# Design review: an antibody Fv against V-type ATP synthase subunit F

The target is V-type ATP synthase subunit F, from Bacteria candidate phyla: MTIAIVGEEKSILGFKALGVESFFVKEEKDIEAMASKIKEKEVGIIFLMQQTFEKFKSQFDFLFQQALPAVLVVPSAFATEKTNFLKETLERALGTDKINLS

The starting Fv, with its heavy and light chains each numbered sequentially: VH: EVKLDETGGGLVQPGRPMKLSCVASGFREFFSYRNWVRQSPEKGLEWVAQIRSRLENYETYYSDSVKGRFTISRDDSKSSVYLQMNNLRVEDMGIYYCTGANFSVPYWGQGTSVTVSS VL: DVVMTQTPLSLPVSLGDQASISCRSSQSLDDGLGGILVRWYLQKPGQSPKVLIYKVSNRSSGVPDRFSGSGSGTDFTLKISRVEAEDLGVYFCSQTHNNQYTFGGGTKLEIK

Predicted structure:
């Protein structure tokens, strides 16, 4: 199971060092490319930055048509690379008893 | 608000084909999935087929009971979804609904009746 | 294949009663972190099913708050706190998991 983060480059570049799959989204074709890669990389969890979600809301509808991958919209206040909010949100959303990122 | 209108049902003999259409009006959801679901007294509600959006290259999925005989397709320029049903059998008869979802919120059409009889 | 077993098949009530309808899935539906896609529908005679509840517990637009959904794992419940005449009909549950759509067999809510 692969964990992905989706957003503008400046918002998510710092999280790349955490070992998650990064999808930089600037326009609709980036979302098309992401849709293809989600299956290829067996993405199970997507952290979707709030600003990007709101900008392309209709294009992201397909992510909500099925239970997996799990999609978590990350509020802008929690999107900094200097905090553990992404990791803590992952642990809460996935249930710490079932998923250990060792 | 999305409204779905199914047409194309009617009486058909076993072994013959029939094509159903579903037109969306009021609001168009080009990036959502579309499904056909049928209802009969003996089997209740039964999912038939799904077609995904352009973003997933319009991938299609079928229940085992119809695979190889039915083909789902869509034409986003006409806000339409189709179900081509070949080699119809008596067990295929029922009311066929076009369905979809907007961010996990489902919506259904009124249905079109398919009767398979000699 | 995920089977949805719905109980009871018939639920006679008096107007104003509380009603409770159960669906049980043959496998746990909790492995999705983005939510459980369990839905509840009401079908009145001569009409298509109309969605009441989506994603276990979210009421669809225009659905009164006397309807509530709950559940996790294999067990899901629809409750109607005070049954009104407009609530009569057949209720269905459904699930969508791994491109499998399956439906419960229905519960007829009717007057005693």
């Amino acid at each position: 199971m692969t964990i992905a983060i989706v957003g503008e480059e400046k918002s998510i570049l710092g999280f790349k060092a955490l070992g998650v799959e990064s999808f930089f989204v600037k326009e609709e074709k980036d979302i098309e490319a992401m849709a293809s890669k989600i299956k290829e990389k067996e993405v199970g969890i997507i952290f979707l930055m709030q600003q990007t979600f709101e900008k392309f809301k209709s294009q992201f509808d397909f992510l909500f048509q099925q239970a997996l991958p799990a999609v978590l919209v990350v509020p802008s206040a929690f999107a900094t690379e200097k905090t553990n909010f992404l990791k803590e949100t992952l642990e809460r959303a996935l249930g710490t008893d079932k998923i250990n990122l060792s | 608000e999305v409204k779905l209108d199914e047409t194309g049902g009617g009486l058909v003999q076993p072994g013959r084909p029939m094509k159903l259409s579903c037109v969306a009006s009021g609001f168009r959801e080009f990036f959502s999935y579309r499904n056909w679901v049928r209802q009969s007294p003996e089997k209740g509600l039964e999912w038939v087929a799904q077609i995904r959006s352009r973003l997933e290259n319009y991938e299609t999925y079928y229940s085992d009971s119809v695979k190889g005989r039915f083909t789902i397709s869509r034409d986003d320029s006409k806000s339409s979804v189709y179900l081509q049903m070949n080699n119809l059998r008596v067990e295929d008869m029922g009311i066929y609904y076009c369905t979809g979802a907007n961010f996990s919120v489902p919506y259904w059409g009124q249905g079109t009746s398919v009767t398979v009889s000699s | 294949d995920v089977v949805m077993t719905q109980t009871p098949l018939s639920l006679p009530v008096s107007l104003g009663d509380q009603a409770s309808i159960s669906c049980r899935s043959s496998q746990s539906l909790d492995d999705g972190l983005g939510g459980i896609l369990v839905r509840w529908y009401l079908q009145k005679p001569g009409q298509s099913p109309k969605v009441l509840i989506y994603k276990v517990s979210n009421r669809s637009s225009g659905v009164p708050d006397r309807f509530s959904g709950s559940g996790s794992g294999t067990d899901f419940t629809l409750k109607i706190s005070r049954v009104e005449a407009e609530d009569l009909g057949v209720y269905f549950c459904s699930q969508t998991h791994n491109n499998q759509y399956t439906f419960g067999g229905g519960t007829k809510l009717e007057i005693k």

All structures and binding effects here are computed predictions, not measurements.

1. Heavy phenylalanine 30 to lysine: predicted to be a better binder. Neither side chain at this CDR-H1 position holds a lasting contact with the target, although heavy Phe103 gains a backbone hydrogen bond to target Gln65. Lysine may suit a position near solvent better than an aromatic ring does, but the local contacts do not explain the gain. The edit is carried forward in the running best.

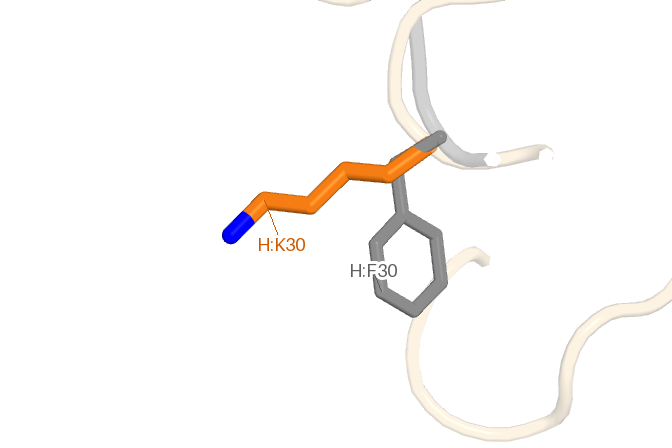
Heavy phenylalanine 30 to lysine, with the old side chain gray and the new one orange; target residues, blue in the close-ups, are too distant to be drawn here. Here and below, any dashes link polar atoms that lie close in one sampled model; the discussion ignores those that don't recur across predictions.

2. Heavy phenylalanine 103 to lysine makes predicted binding weaker. In CDR-H3, the ring lies against target Phe53, Lys57, Asp61 and Phe64. The lysine touches target Lys57 and Ser58 and keeps the backbone hydrogen bond to Asp61, but reaches neither phenylalanine. The binder also shifts, and heavy Arg54 loses its salt bridge to target Glu28. A flexible, charged chain seems a poor substitute on this partly aromatic patch, and the edit is dropped.

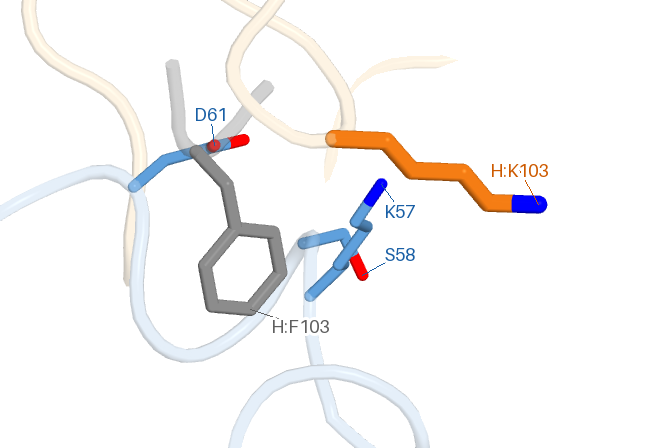
Heavy phenylalanine 103 to lysine beside target Lys57, Ser58 and Asp61, with the old binder laid onto the new pose.

3. The binder bearing heavy phenylalanine 103 to glutamine is expected to engage the target far less tightly than the running best does. The backbone hydrogen bond to target Asp61 survives, but all the ring's packing disappears, as does the salt bridge from heavy Glu59 to target Lys39. Glutamine is neutral, so the missing ring is a likelier common cause of these two losses than charge. Heavy Phe103 stays.

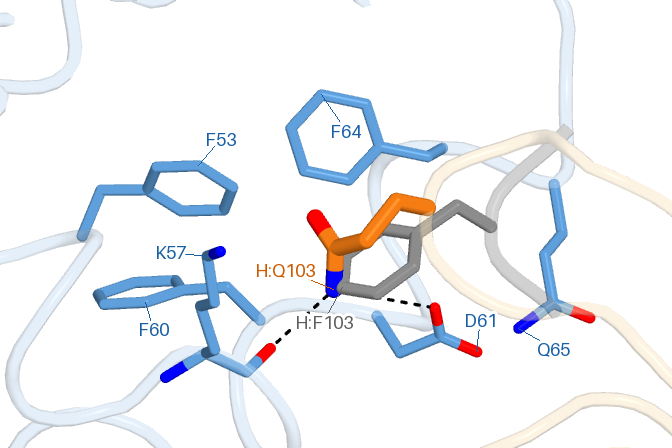
Heavy phenylalanine 103 to glutamine, with target Phe53, Lys57, Asp61 and Phe64.

4. Heavy arginine 54 to histidine with heavy glutamate 56 to methionine: a worse binder, by prediction. Both lie in CDR-H2. The arginine's salt bridge to target Glu28 becomes a hydrogen bond from histidine, while methionine rests on target Phe62 as the glutamate does. Giving up a full positive charge beside an acidic residue is a plausible cost, though neither edit is tested alone. Both are discarded.

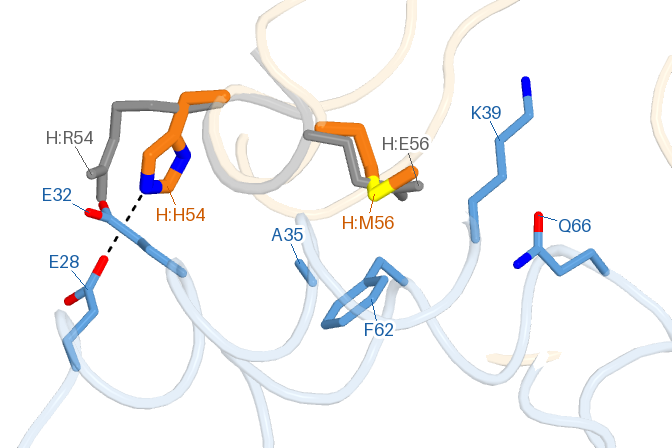
Heavy arginine 54 to histidine and glutamate 56 to methionine, with target Glu28, Glu32 and Phe62.

5. Light glycine 35 to asparagine and light leucine 37 to isoleucine together weaken modelled binding. In CDR-L1, the glycine only grazes target Ala67, whereas asparagine hydrogen-bonds to its backbone. Isoleucine preserves the leucine's contacts with target Gln66 and Ala67, and heavy Phe31 loses touch with target Glu28. The local contacts do not account for the decline; the loop may need glycine's flexibility or leucine's shape. The running best is unchanged.

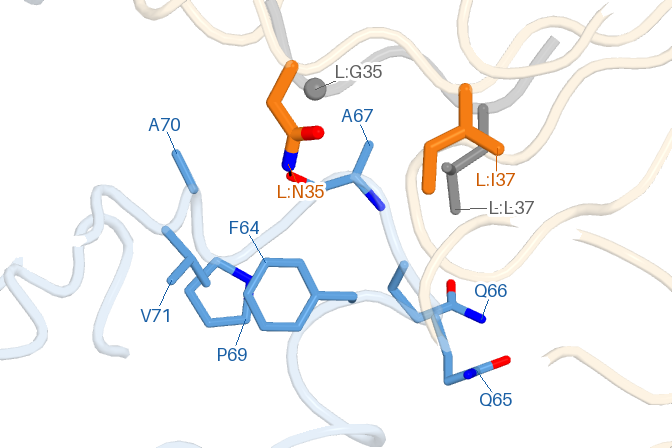
Light glycine 35 to asparagine and leucine 37 to isoleucine, near target Gln66, Ala67 and Pro69.

6. With heavy phenylalanine 103 to tyrosine, the binder is predicted to hold the target less tightly than the running best does. Tyrosine keeps the ring's packing partners and adds a hydrogen bond to the backbone of target Lys57. Its backbone bond to target Gln65 is lost, though heavy Tyr33 gains one, and light Asn99 loses a hydrogen bond to target Gln66. Accommodating the hydroxyl may cost more than its new bond returns. The edit is not kept.

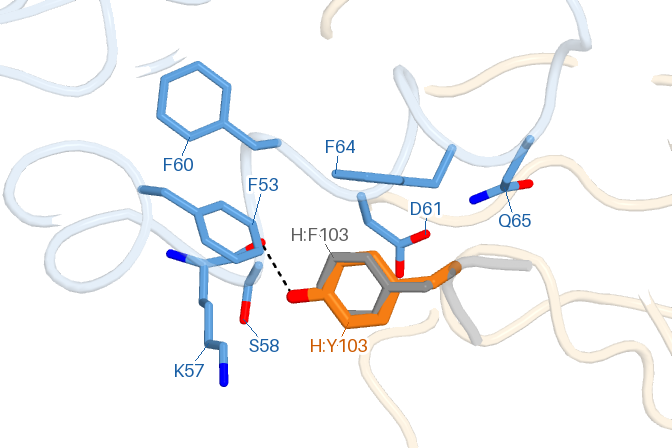
Heavy phenylalanine 103 to tyrosine, among target Phe53, Lys57, Asp61, Phe64 and Gln65.

7. Heavy arginine 28 to threonine with heavy phenylalanine 31 to leucine: expected to be a poorer binder. Threonine gives up the arginine's contact with target Ser58. The phenylalanine spans target Glu28, Ser58 and Gln59, while leucine reaches only Gln59. The smaller side chains appear to leave CDR-H1 covering less of the target's helices, although their separate effects are unknown. Neither is retained.

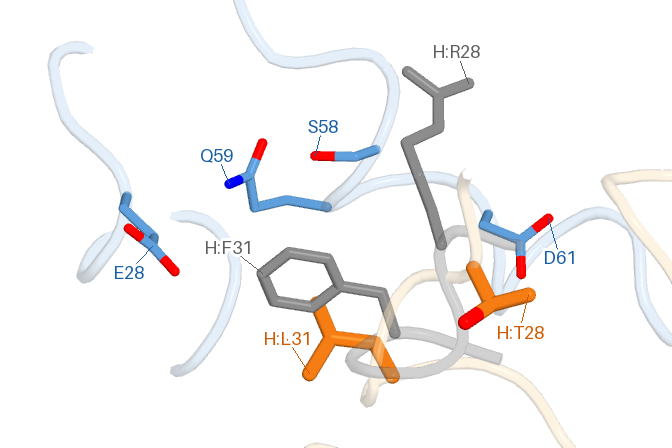
Heavy arginine 28 to threonine and phenylalanine 31 to leucine, with target Glu28, Ser58 and Gln59.

8. Heavy phenylalanine 31 to histidine and heavy arginine 52 to phenylalanine make computed binding much weaker. The binder can no longer be placed reliably, so its new contacts are unknown. In the running best, heavy Arg52 hydrogen-bonds to target Gln66 despite sitting near the like charge of target Lys39. Losing that bond, the packing of heavy Phe31, or both may outweigh any relief from repulsion. The pair is dropped.

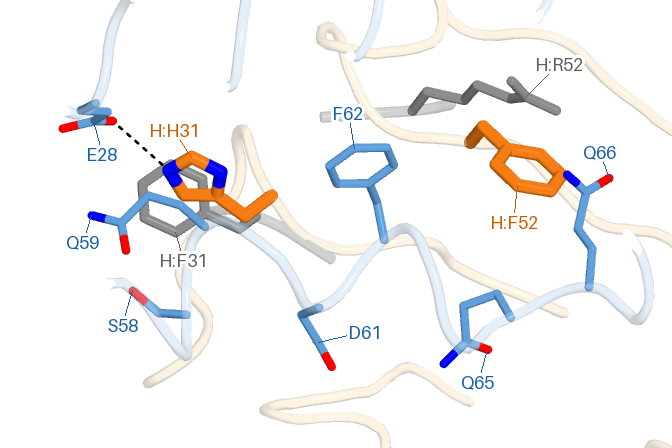
Heavy phenylalanine 31 to histidine and arginine 52 to phenylalanine, with target Glu28, Ser58, Gln59 and Gln66.

9. The binder bearing light aspartate 31 to threonine is predicted to engage the target about as tightly as the running best does. This CDR-L1 position keeps its contact with target Leu68 and adds Ala67, while heavy Phe103 loses its backbone bond to target Gln65. Small gains and losses may cancel, and the negative charge seems dispensable. The aspartate remains.

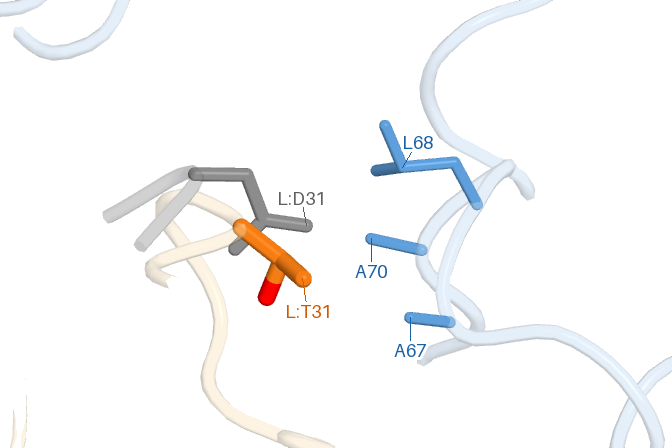
Light aspartate 31 to threonine, beside target Ala67, Leu68 and Ala70.

10. Heavy serine 32 to arginine with heavy serine 104 to asparagine: modelled as a worse binder. Heavy Ser32 only brushes target Asp61 and Gln65, whereas arginine lies against Asp61 and forms a salt bridge with it. Asparagine keeps the hydrogen bond from heavy Ser104 to the backbone of target Phe64 and adds packing there. The only contact lost elsewhere is between heavy Leu55 and target Gln59, so the contacts explain the result poorly. The pair is set aside.

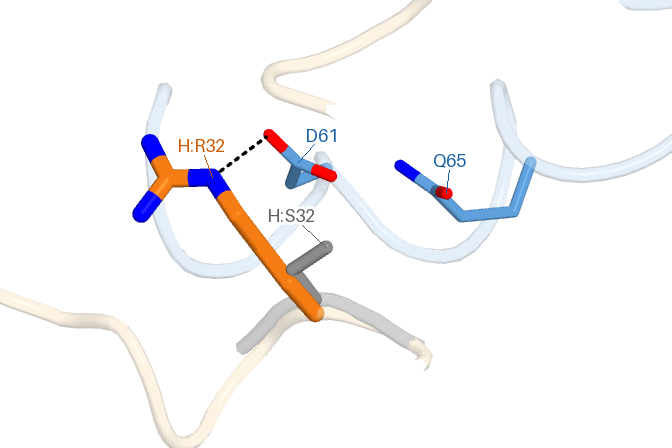
Heavy serine 32 to arginine, with target Asp61 and Gln65.

11. Heavy arginine 28 to leucine leaves predicted binding about the same. Leucine lacks the arginine's contact with target Ser58, but neighbouring heavy Glu29 picks up a hydrogen bond to that serine and touches target Asp61, perhaps compensating. The arginine thus looks replaceable, which hints that the loss in step 7 owes more to heavy position 31. The running best stands.

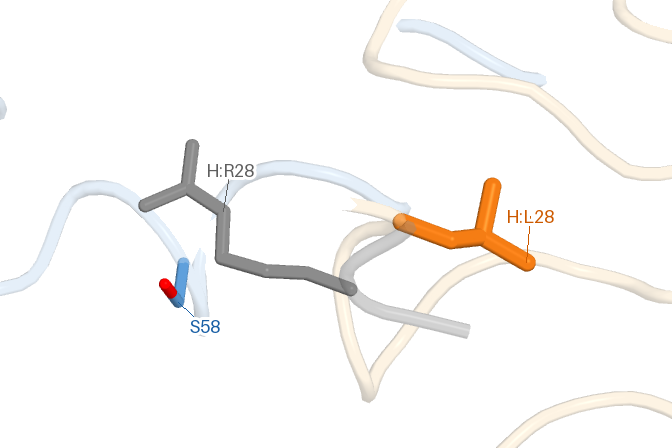
Heavy arginine 28 to leucine, near target Ser58.

12. The binder bearing light glycine 32 to proline and light histidine 97 to leucine is expected to engage the target more tightly than the running best does. Neither original residue makes a persistent contact. Proline in CDR-L1 now sits against target Met1, Ile45 and Leu68, and leucine in CDR-L3 also meets Leu68. Nearby, light Asp31 reaches target Ala70 and light Leu33 reaches target Leu72. Fuller coverage of this hydrophobic surface probably helps, and proline may also steady its loop. The credit cannot be divided, and both edits are carried forward.

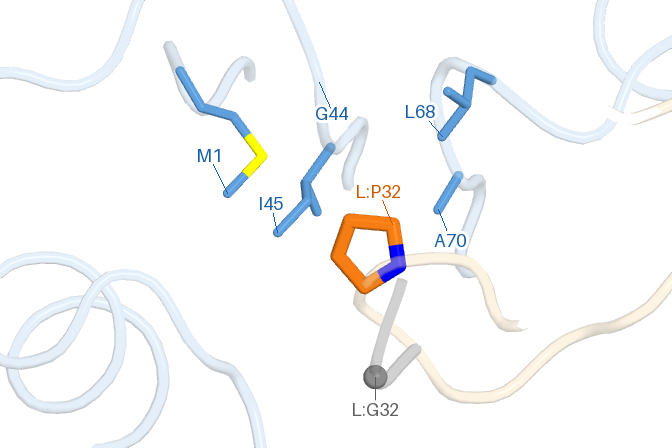
Light glycine 32 to proline, with target Met1, Ile45, Leu68 and Ala70.

13. Heavy phenylalanine 103 to tryptophan with light leucine 97 to valine: predicted to be a far worse binder. Tryptophan touches the same target side chains as phenylalanine but lacks the backbone bond to target Gln65. The shorter valine no longer reaches target Leu68. An oversized ring, lost light-chain packing or both could be responsible. Neither edit is kept.

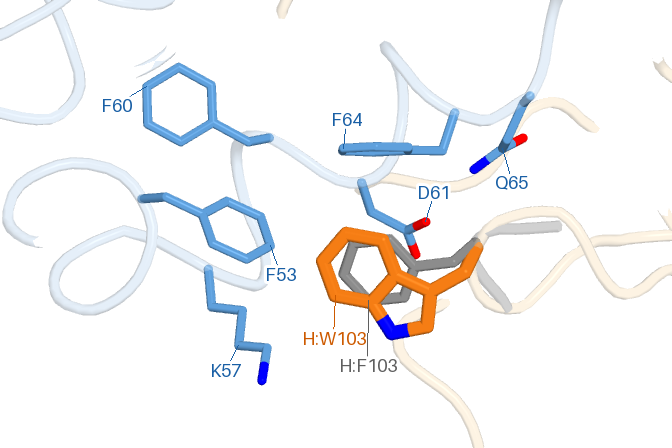
Heavy phenylalanine 103 to tryptophan, among target Phe53, Lys57, Asp61 and Phe64.

14. Heavy arginine 52 to glutamine and heavy phenylalanine 103 to glycine make modelled binding far weaker. No dependable arrangement of the complex emerges. Glycine removes the ring that meets target Phe53 and Phe64, a likely cost given steps 2 and 3, and replacing the arginine may also disturb its hydrogen bond to target Gln66. Both edits are discarded.

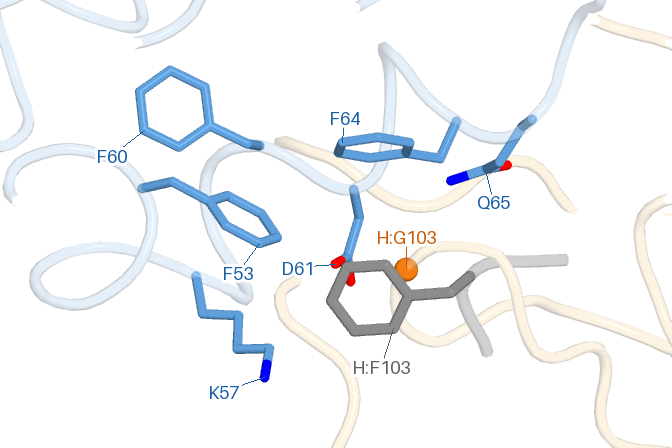
Heavy phenylalanine 103 to glycine, with target Phe53, Lys57, Asp61 and Phe64.

15. With heavy serine 32 to arginine and heavy arginine 54 to asparagine, the binder is predicted to hold the target much less tightly than the running best does. Its position is too uncertain for contacts to be read. In the running best, heavy Ser32 hydrogen-bonds to target Gln65, and heavy Arg54 forms salt bridges with target Glu28 and Glu32. Neutral asparagine cannot replace those bridges, and arginine may crowd the serine's site, in keeping with steps 4 and 10. The pair is dropped.

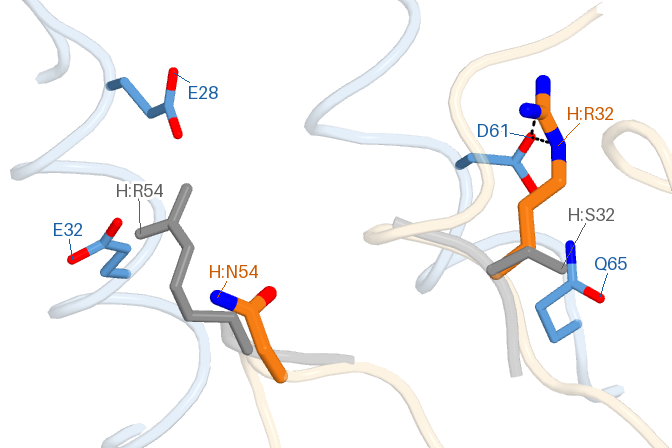
Heavy serine 32 to arginine and arginine 54 to asparagine, with target Glu28, Glu32, Asp61 and Gln65.

16. Heavy leucine 55 to isoleucine with heavy serine 104 to asparagine: computed to be a better binder. In CDR-H2, isoleucine keeps the contacts with target Gln59 and Phe62 and trades Glu32 for Glu28. Heavy position 104 only skims target Phe64 with either side chain. Framework residue heavy Tyr61 gains a hydrogen bond to target Lys39, though heavy Arg52 again approaches that like charge and heavy Ala101 loses its backbone bond to target Gln65. A better seating of CDR-H2 is plausible, but neither edit is isolated. Both are carried forward.

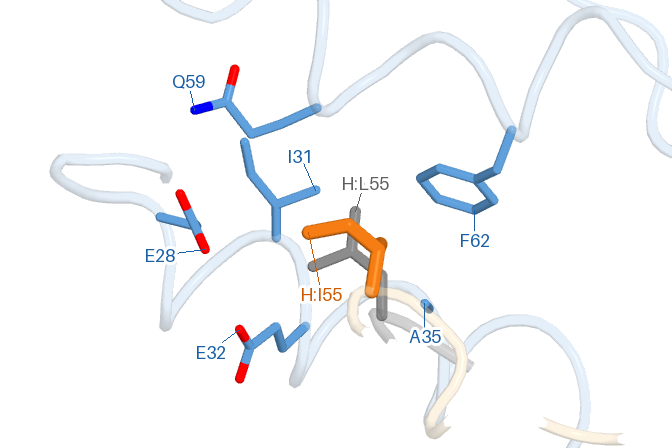
Heavy leucine 55 to isoleucine, with target Glu28, Glu32, Gln59 and Phe62.

The overall best design comes from step 16 and carries heavy Lys30, Ile55 and Asn104 with light Pro32 and Leu97. It is predicted to bind far better than the starting Fv, with moderate confidence in the modelled interface.

Its sequence: VH: EVKLDETGGGLVQPGRPMKLSCVASGFREKFSYRNWVRQSPEKGLEWVAQIRSRIENYETYYSDSVKGRFTISRDDSKSSVYLQMNNLRVEDMGIYYCTGANFNVPYWGQGTSVTVSS VL: DVVMTQTPLSLPVSLGDQASISCRSSQSLDDPLGGILVRWYLQKPGQSPKVLIYKVSNRSSGVPDRFSGSGSGTDFTLKISRVEAEDLGVYFCSQTLNNQYTFGGGTKLEIK

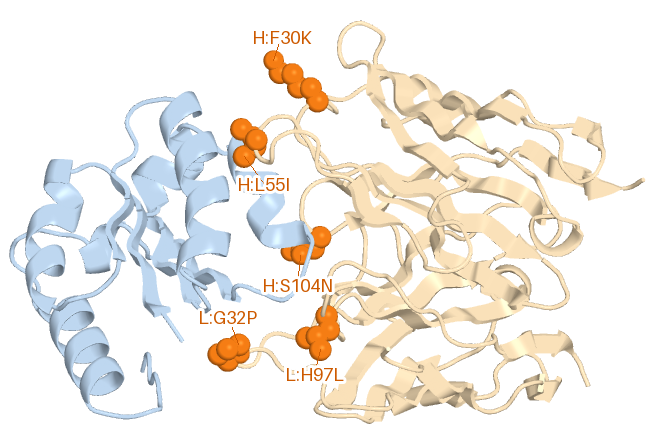
The whole final complex, with the target pale blue, the binder pale orange and the side chains that differ from the start as orange spheres.

The predictions most clearly favor phenylalanine at heavy 103, set against target Phe53, Lys57, Asp61 and Phe64. Lysine, glutamine and even tyrosine each do worse alone, and tryptophan and glycine appear only in pairs that do far worse.

Other preferences rest on paired edits and are less certain. On the heavy chain, the predictions favor phenylalanine at 31 over target Ser58 and Gln59, arginine at 52 for target Gln66, arginine at 54 for target Glu28 and Glu32, and isoleucine at 55 against target Phe62, accompanied by heavy Asn104. On the light chain, they favor nonpolar side chains, with Pro32 and the unedited Leu33 covering target Met1, Ile45, Ala70 and Leu72. Light Leu97 arrives with that gain, although its contact with target Leu68 does not persist in the final model.

Heavy 28 and light 31 each tolerate a substitution, and heavy 30 does better with lysine than with phenylalanine. The predictions argue against replacing the ring at heavy 103, removing the arginines at heavy 52 and 54, or putting arginine at heavy 32. They also caution against trusting a new hydrogen bond or salt bridge by itself, since several designs gain one and are still predicted to bind less well.